Nanobody changes against an Oxalobacter thiol:disulfide interchange protein

Target, the thiol:disulfide interchange protein (possibly just one domain): MEKIGLPKELAIKIVKGDGKRVIALFADPNCHYCQQFEKNLEDVNNVTVYVFPYNILSVDSMHLSHAIWCSPDPAKAWENWMLRKERPDAPSAECVFPNDKILELGAELKVRATPTIYFADGSRVEGAIPAQGMEEKFAAIQSA

Starting nanobody, numbered sequentially rather than by an antibody scheme: EVQLVESGGGLVQAGGSLRLSCVASGITVSTSFLAWYRQPPGNERDWVATILLAITAYADSVKGRFTVSRDNAKNTLYLQMNSLEPEDTATYYCWDDDNEIWGQGTLVTVSS

Backbone model:
């Protein structure tokens, strides 16, 4: 029976350390607050991040996300761009990026700002929450 | 060991409702990337719905009629199916994307 998985269709999965704490992130690669959030994440370990490239700022955001999505290692390409502005090679003509599906999902969820971060308790945060804030959220979720 | 066990399938008349359950062990449903798929007789498995944290997504064919949810205390994923049509007849599977594990499936038959 052939696998029909969906994480690659809508999100880039980034695993840090043991990955046991999970967040979802709606982020535009040209958003300065999203870039700051990526820097904040360098001080957060043991987390899995599902990144939904949510291209609401510009056409370049869409082209950039497409190139990241279609790179040999999308997780690394996302980090390289967000942290160091290393733009990946243009995608092959055969590689399709689900930009419209991600925009539709964000619209249904009423995601109107980037970054928007979802936590395991069902809450969400808008803005580049610092590493200490992330750890406080995780601790509160753990104790609940 | 990760296990997913579906239940709640059966025969229902068109227009009816059913709720499917997927009881999980070896994973924590609240933080897992989980999905429902269905396999109509003689066809490939089709994606139905996905849940990750508070994020849900649905195939166009079921949007507005089906709702995915979970009960963290029971470590259980649900699929509420309303306004069922004969075309919804299929074996329904839950899927854990991280471990690439399927459940055994539960058959839903919708009669006209």
């Amino acid at each position: 029976m052939e696998k029909i998985g969906l994480p690659k269709e809508l999100a880039i999965k980034i695993v840090k350390g043991d990955g046991k704490r999970v967040i979802a992130l709606f982020a535009d690669p040209n958003c300065h607050y999203c870039q700051q959030f990526e820097k904040n994440l360098e001080d957060v370990n043991n987390v899995t991040v599902y990144v939904f490239p949510y291209n609401i700022l510009s056409v370049d955001s869409m082209h950039l996300s497409h190139a990241i999505w279609c790179s040999p290692d999308p997780a690394k390409a996302w980090e390289n761009w967000m942290l160091r502005k290393e733009r990946p090679d243009a995608p092959s003509a055969e590689c399709v990026f689900p930009n419209d599906k991600i925009l539709e999902l964000g619209a249904e969820l009423k995601v109107r700002a980037t970054p928007t971060i979802y936590f395991a308790d069902g809450s969400r945060v808008e803005g580049a929450i610092p590493a200490q804030g992330m750890e406080e959220k995780f601790a509160a979720i753990q104790s609940a | 060991e990760v296990q997913l066990v579906e239940s709640g399938g059966g025969l229902v008349q068109a227009g009816g409702s059913l709720r499917l359950s997927c009881v999980a062990s070896g994973i924590t449903v609240s933080t897992s990337f989980l999905a429902w798929y269905r396999q109509p007789p003689g066809n490939e498995r089709d994606w139905v719905a996905t849940i990750l944290l508070a994020i849900t997504a649905y195939a166009d064919s079921v949007k507005g009629r089906f709702t995915v949810s979970r009960d963290n205390a029971k470590n259980t994923l649900y699929l509420q199916m309303n306004s069922l049509e004969p075309e919804d007849t299929a074996t329904y599977y839950c899927w854990d994307d991280d471990n690439e594990i399927w459940g055994q499936g539960t058959l839903v038959t919708v009669s006209s």

Every structure and every verdict on binding here came from computation, not measurement.

Trial 1. T31I+A54N altered CDR1, where T31 rested on target V22, and CDR2, where A54 lay against target Y118 and G122. Predicted recognition of the target was better, and this became the working design. I31 kept V22, while N54 kept only G122. Binder E100 also gained a salt bridge to target K8. Isoleucine plausibly suited the nonpolar valine, but neither change was tested alone.

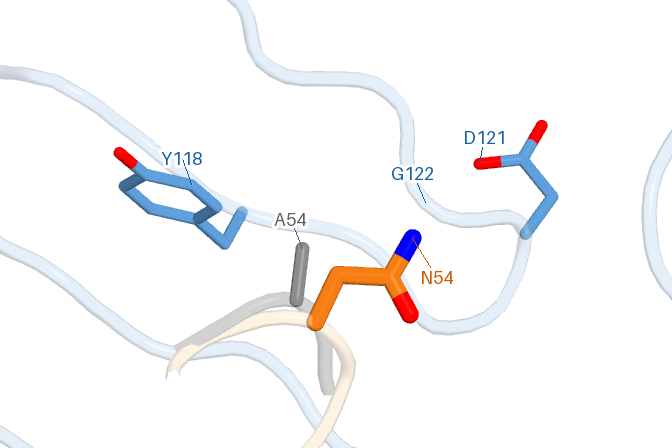
A54N near target Y118, D121 and G122, with the old side chain gray, the new one orange and target residues blue. These views use one predicted model apiece and draw its polar contacts as dashes; the text goes by what most predictions agree on, which may be fewer bonds.

Trial 2. L53F enlarged a CDR2 leucine nestled among target V22, I23, A24, Y118, F119 and A120. In silico, affinity declined sharply relative to the working design. No reliable pose emerged, so I could only guess that the rigid ring fitted poorly in this version of the interface.

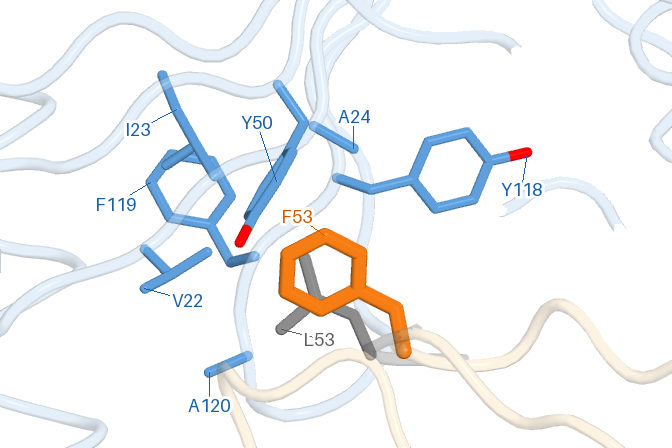
L53F with target V22, I23, A24, Y50 and Y118 to A120.

Trial 3. I55V shortened a CDR2 residue touching target helix residues L105 and L109 and strand residue Y118. Predicted affinity stood far below the working design's. The model could not place the binder with confidence. Losing a methyl group may have loosened the hydrophobic fit in this background.

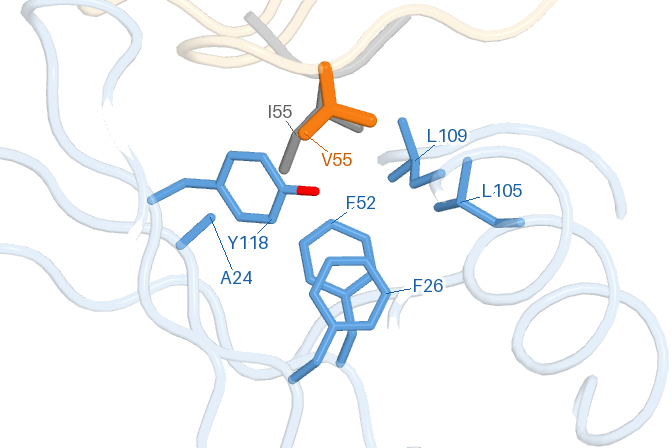
I55V laid onto the earlier pose, near target F26, F52, L105, L109 and Y118.

Trial 4. D98M replaced a CDR3 aspartate that formed a salt bridge with target K13 and a hydrogen bond with target Y50. The calculation said this should lower affinity. M98 only grazed K13, T48 and Y50. Binder D97 picked up the K13 bridge, but E100 lost its bridge to target K8. In this pose, methionine apparently offered little in return for those polar contacts.

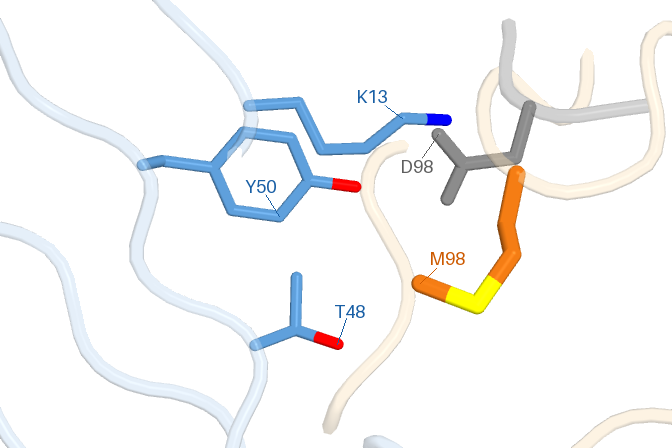
D98M beside target K13, T48 and Y50.

Trial 5. T50Y+N54R put bigger side chains into CDR2, where T50 touched target P7 and N54 touched target G122. With this pair, predicted engagement was severely impaired. There was no dependable pose to inspect. Crowding was plausible, though I couldn't assign it to either change.

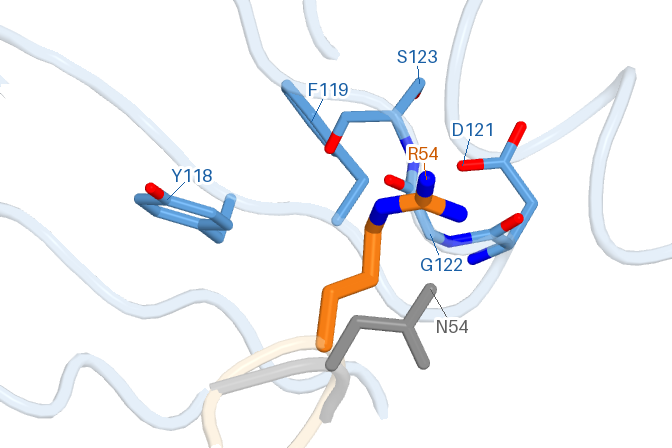
N54R laid onto the earlier pose, near target Y118, F119 and D121 to S123.

Trial 6. L53F+D98M combined two earlier changes, at the leucine in the target's V22/Y118 patch and the aspartate paired with target K13 and Y50. Together they raised predicted affinity greatly, giving a new working design. The pose shifted: F53 kept the leucine's partners, M98 settled against target T48, and target K101 gained a salt bridge from binder D60 and a backbone hydrogen bond with binder Y58. Each change had lost alone, so the pair probably favored an arrangement that neither could support separately.

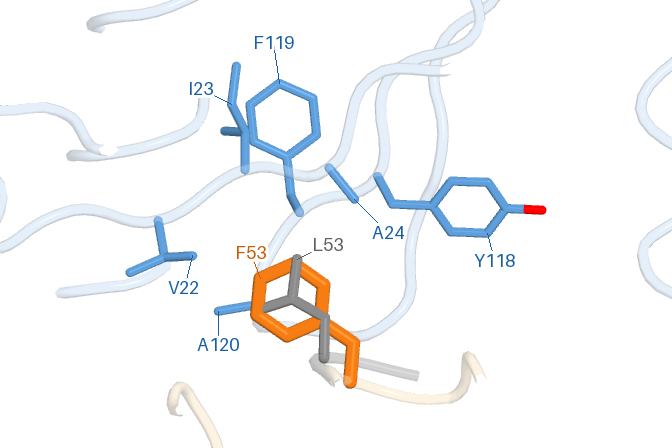
L53F among target V22, I23, A24, Y118, F119 and A120.

Trial 7. L52M+I55L swapped two CDR2 hydrophobes, L52 against target Y50 and I55 against target L105, L109 and Y118. Modelled recognition was much poorer, with no trustworthy pose. Both replacements were still greasy, which suggested that shape mattered at one or both positions.

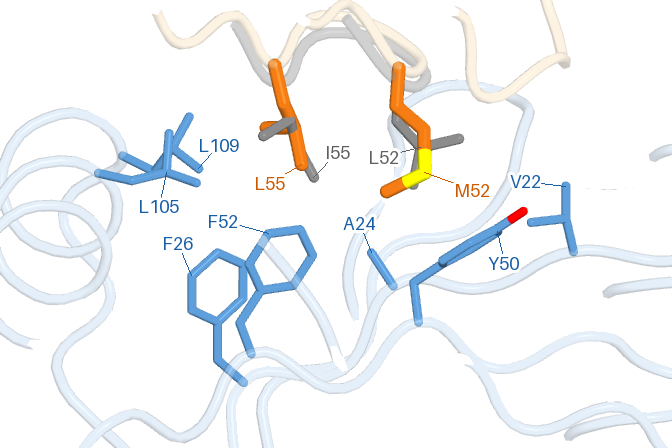
L52M and I55L near target V22, A24, F26, Y50, F52, L105 and L109.

Trial 8. I55V+T56I trimmed the isoleucine on target L105, L109 and Y118 and replaced its neighbor, which only brushed L105. In silico, affinity was on par with the working design, which stayed in place. V55 kept those partners and also reached target F26 and F52, while I56 remained peripheral. Valine was therefore tolerated here, unlike in trial 3, perhaps owing to the shifted pose or to T56I.

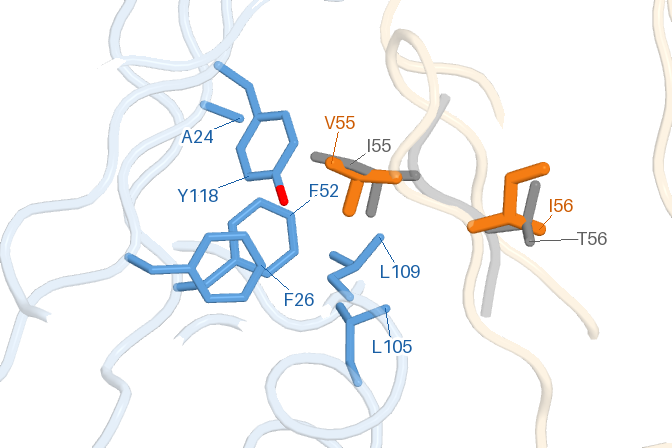
I55V and T56I near target A24, F26, F52, L105, L109 and Y118.

Trial 9. I31E+A57M changed two marginal residues: I31 skimmed target K20, V22 and A120, and A57 in CDR2 skimmed target L10. Computed affinity stood below the working design's. E31 met A120, and M57 reached target L10, F52 and L105, but binder Y58 lost its hydrogen bond to K101 and M98 left T48 for V22. The added packing may have come at the expense of existing contacts.

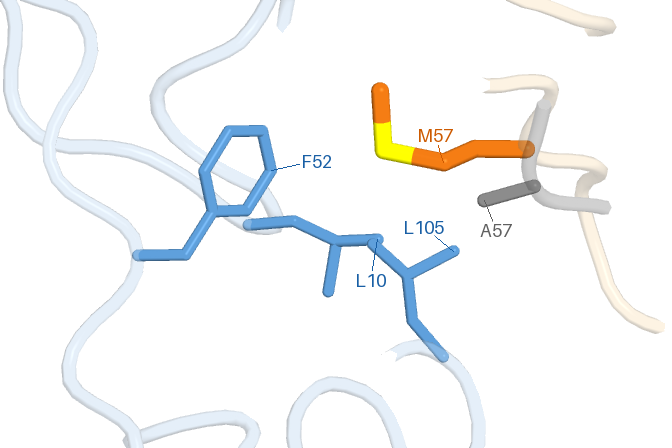
A57M with target L10, F52 and L105.

Trial 10. F33L+D97F removed a CDR1 ring touching target E9, A11 and Y50, and a CDR3 aspartate that, although close to the like-charged E9, salt-bridged target K13 and hydrogen-bonded Y50. The prediction was that this should lower affinity drastically. No convincing complex formed. Phenylalanine could not supply the aspartate's side-chain bonds, though the smaller residue at 33 may also have contributed.

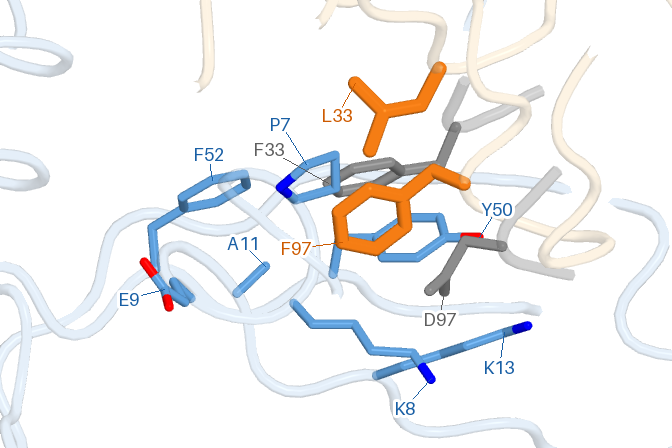
F33L and D97F near target P7, K8, E9, A11, K13, Y50 and F52.

Trial 11. L52A cut back the binder leucine resting on target Y50. Predicted engagement was badly impaired, and the binder found no settled position. Alanine was probably too short to cover the tyrosine ring.

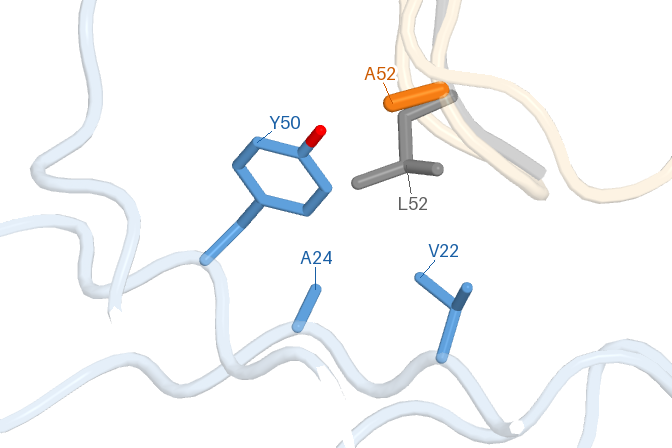
L52A laid onto the earlier pose, near target V22, A24 and Y50.

Trial 12. T50L replaced a binder threonine that made only glancing contact with target E9. This raised predicted affinity and was carried into the working design. L50 lay against target E9 and L10, and binder W95 and W102 gained contact with target P7. A longer nonpolar side chain apparently filled spare room beside this target loop.

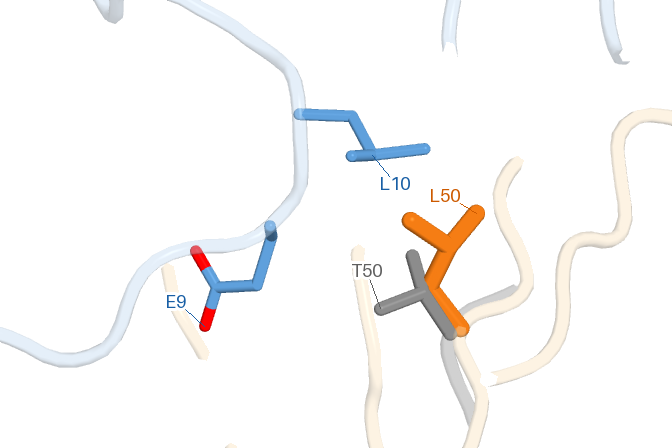
T50L beside target E9 and L10.

Trial 13. F53L+E100D restored leucine in the target's V22/Y118 patch and shortened a CDR3 glutamate that touched target L6 and salt-bridged K13. Predicted recognition was far poorer. L53 lost V22, D100 made no stable contact, and binder W95 lost target P7 and E9. Aspartate likely lacked the reach, but the reversal at 53 could have mattered too.

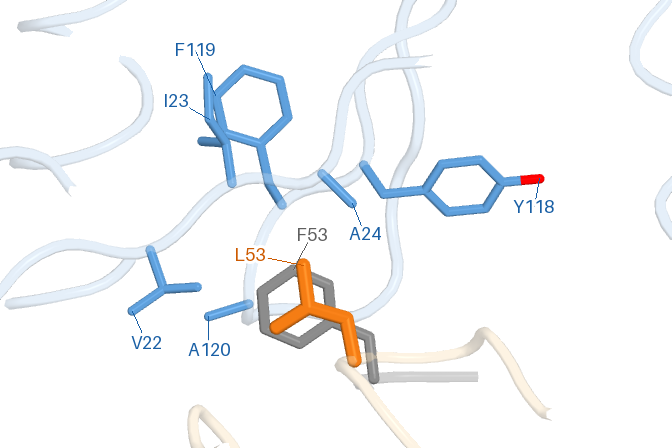
F53L among target V22, I23, A24, Y118, F119 and A120.

Trial 14. F33I+W95F shrank two binder aromatics: F33 contacted target E9 and Y50, while W95 in CDR3 lay on target P7 and hydrogen-bonded E9. In silico, affinity declined steeply. I33 kept Y50 and traded E9 for V22, F95 had no lasting contact, and binder L50 lost E9 and L10. The hold on that loop seemed to loosen, perhaps partly because phenylalanine lacks tryptophan's hydrogen-bond donor.

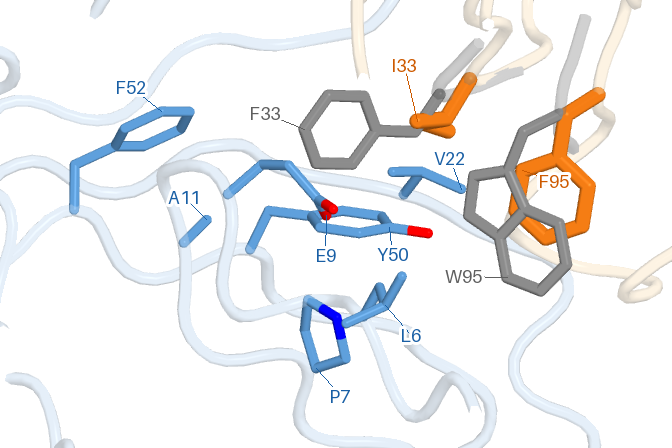
F33I and W95F near target L6, P7, E9, A11, V22, Y50 and F52.

Trial 15. L52Y put an aromatic ring in place of the leucine on target Y50. Predicted affinity stood far below the working design's, without a credible pose. Since alanine had also fared badly, the site seemed to need a particular size and shape.

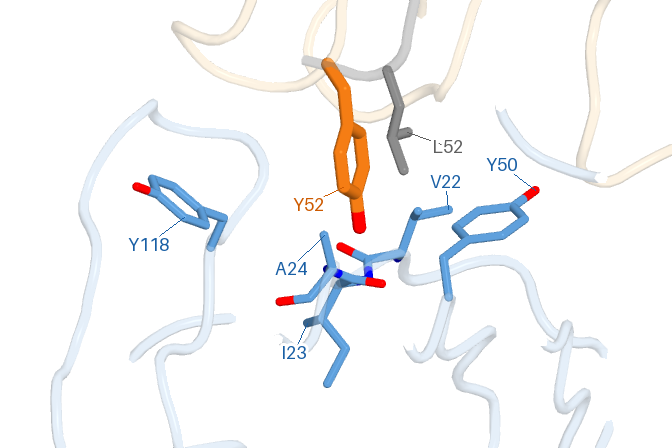
L52Y near target V22, I23, A24, Y50 and Y118.

Trial 16. F53M exchanged the binder ring lying among target V22, I23, Y118, F119 and A120 for a flexible chain. By the calculation, this should lower affinity. M53 touched the same residues, so the contacts alone didn't explain it. A flat, rigid ring may have filled the patch better in this pose.

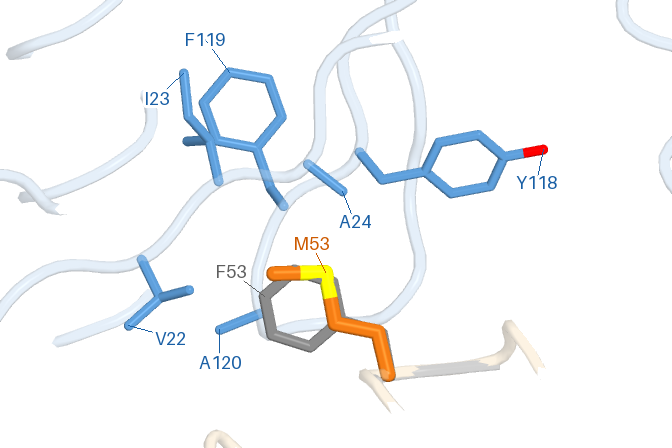
F53M among target V22, I23, A24, Y118, F119 and A120.

Trial 17. L52Q put a polar side chain of similar size in place of the leucine against target Y50. Predicted engagement was heavily impaired, and the placement was again uncertain. With the other results at 52, this suggested a need for both leucine's shape and its nonpolar surface.

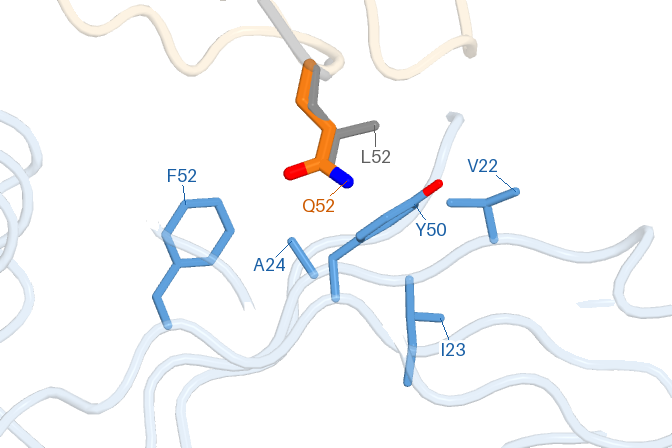
L52Q laid onto the earlier pose, near target V22, I23, A24, Y50 and F52.

The best design overall came from trial 12 and carried T31I+T50L+L53F+A54N+D98M. It had a confidently modelled interface and was predicted to bind far better than the start.

Final sequence: EVQLVESGGGLVQAGGSLRLSCVASGITVSISFLAWYRQPPGNERDWVALILFNITAYADSVKGRFTVSRDNAKNTLYLQMNSLEPEDTATYYCWDDMNEIWGQGTLVTVSS

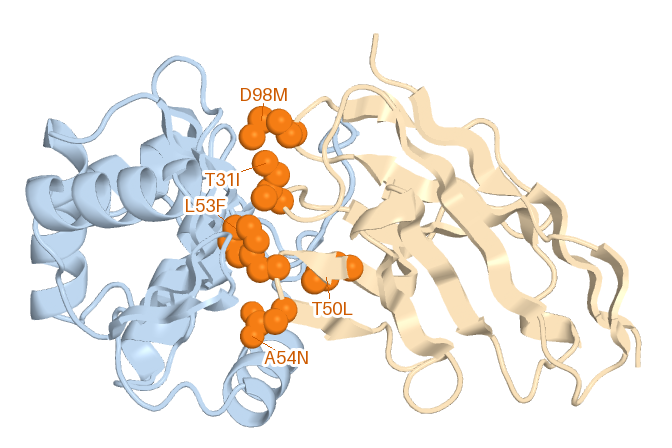
The final complex, with the target pale blue, the binder pale orange and side chains that differ from the start as orange spheres.

For this target, the predictions favored a closely fitted hydrophobic CDR2: leucine at 50 against target E9 and L10, leucine at 52 on target Y50, phenylalanine at 53 in the V22/Y118 patch, and isoleucine at 55 against L105, L109 and Y118. F53 was favored in company with M98, which rested on target T48, and valine at 55 was tolerated in only one setting.

Around that core, the favored design kept aromatic F33 and W95 on the target's P7–E9 loop, acidic D97 and E100 at target K13, and salt bridges from binder D60 to target K101 and from binder K63 to target E104 and E108. The evidence for 33, 95, 97 and 100 came from paired changes, and 60 and 63 were never varied. The predictions argued against small, aromatic or polar replacements at 52, against methionine at 53, and against shrinking the aromatics beside the loop or giving up the acids at K13.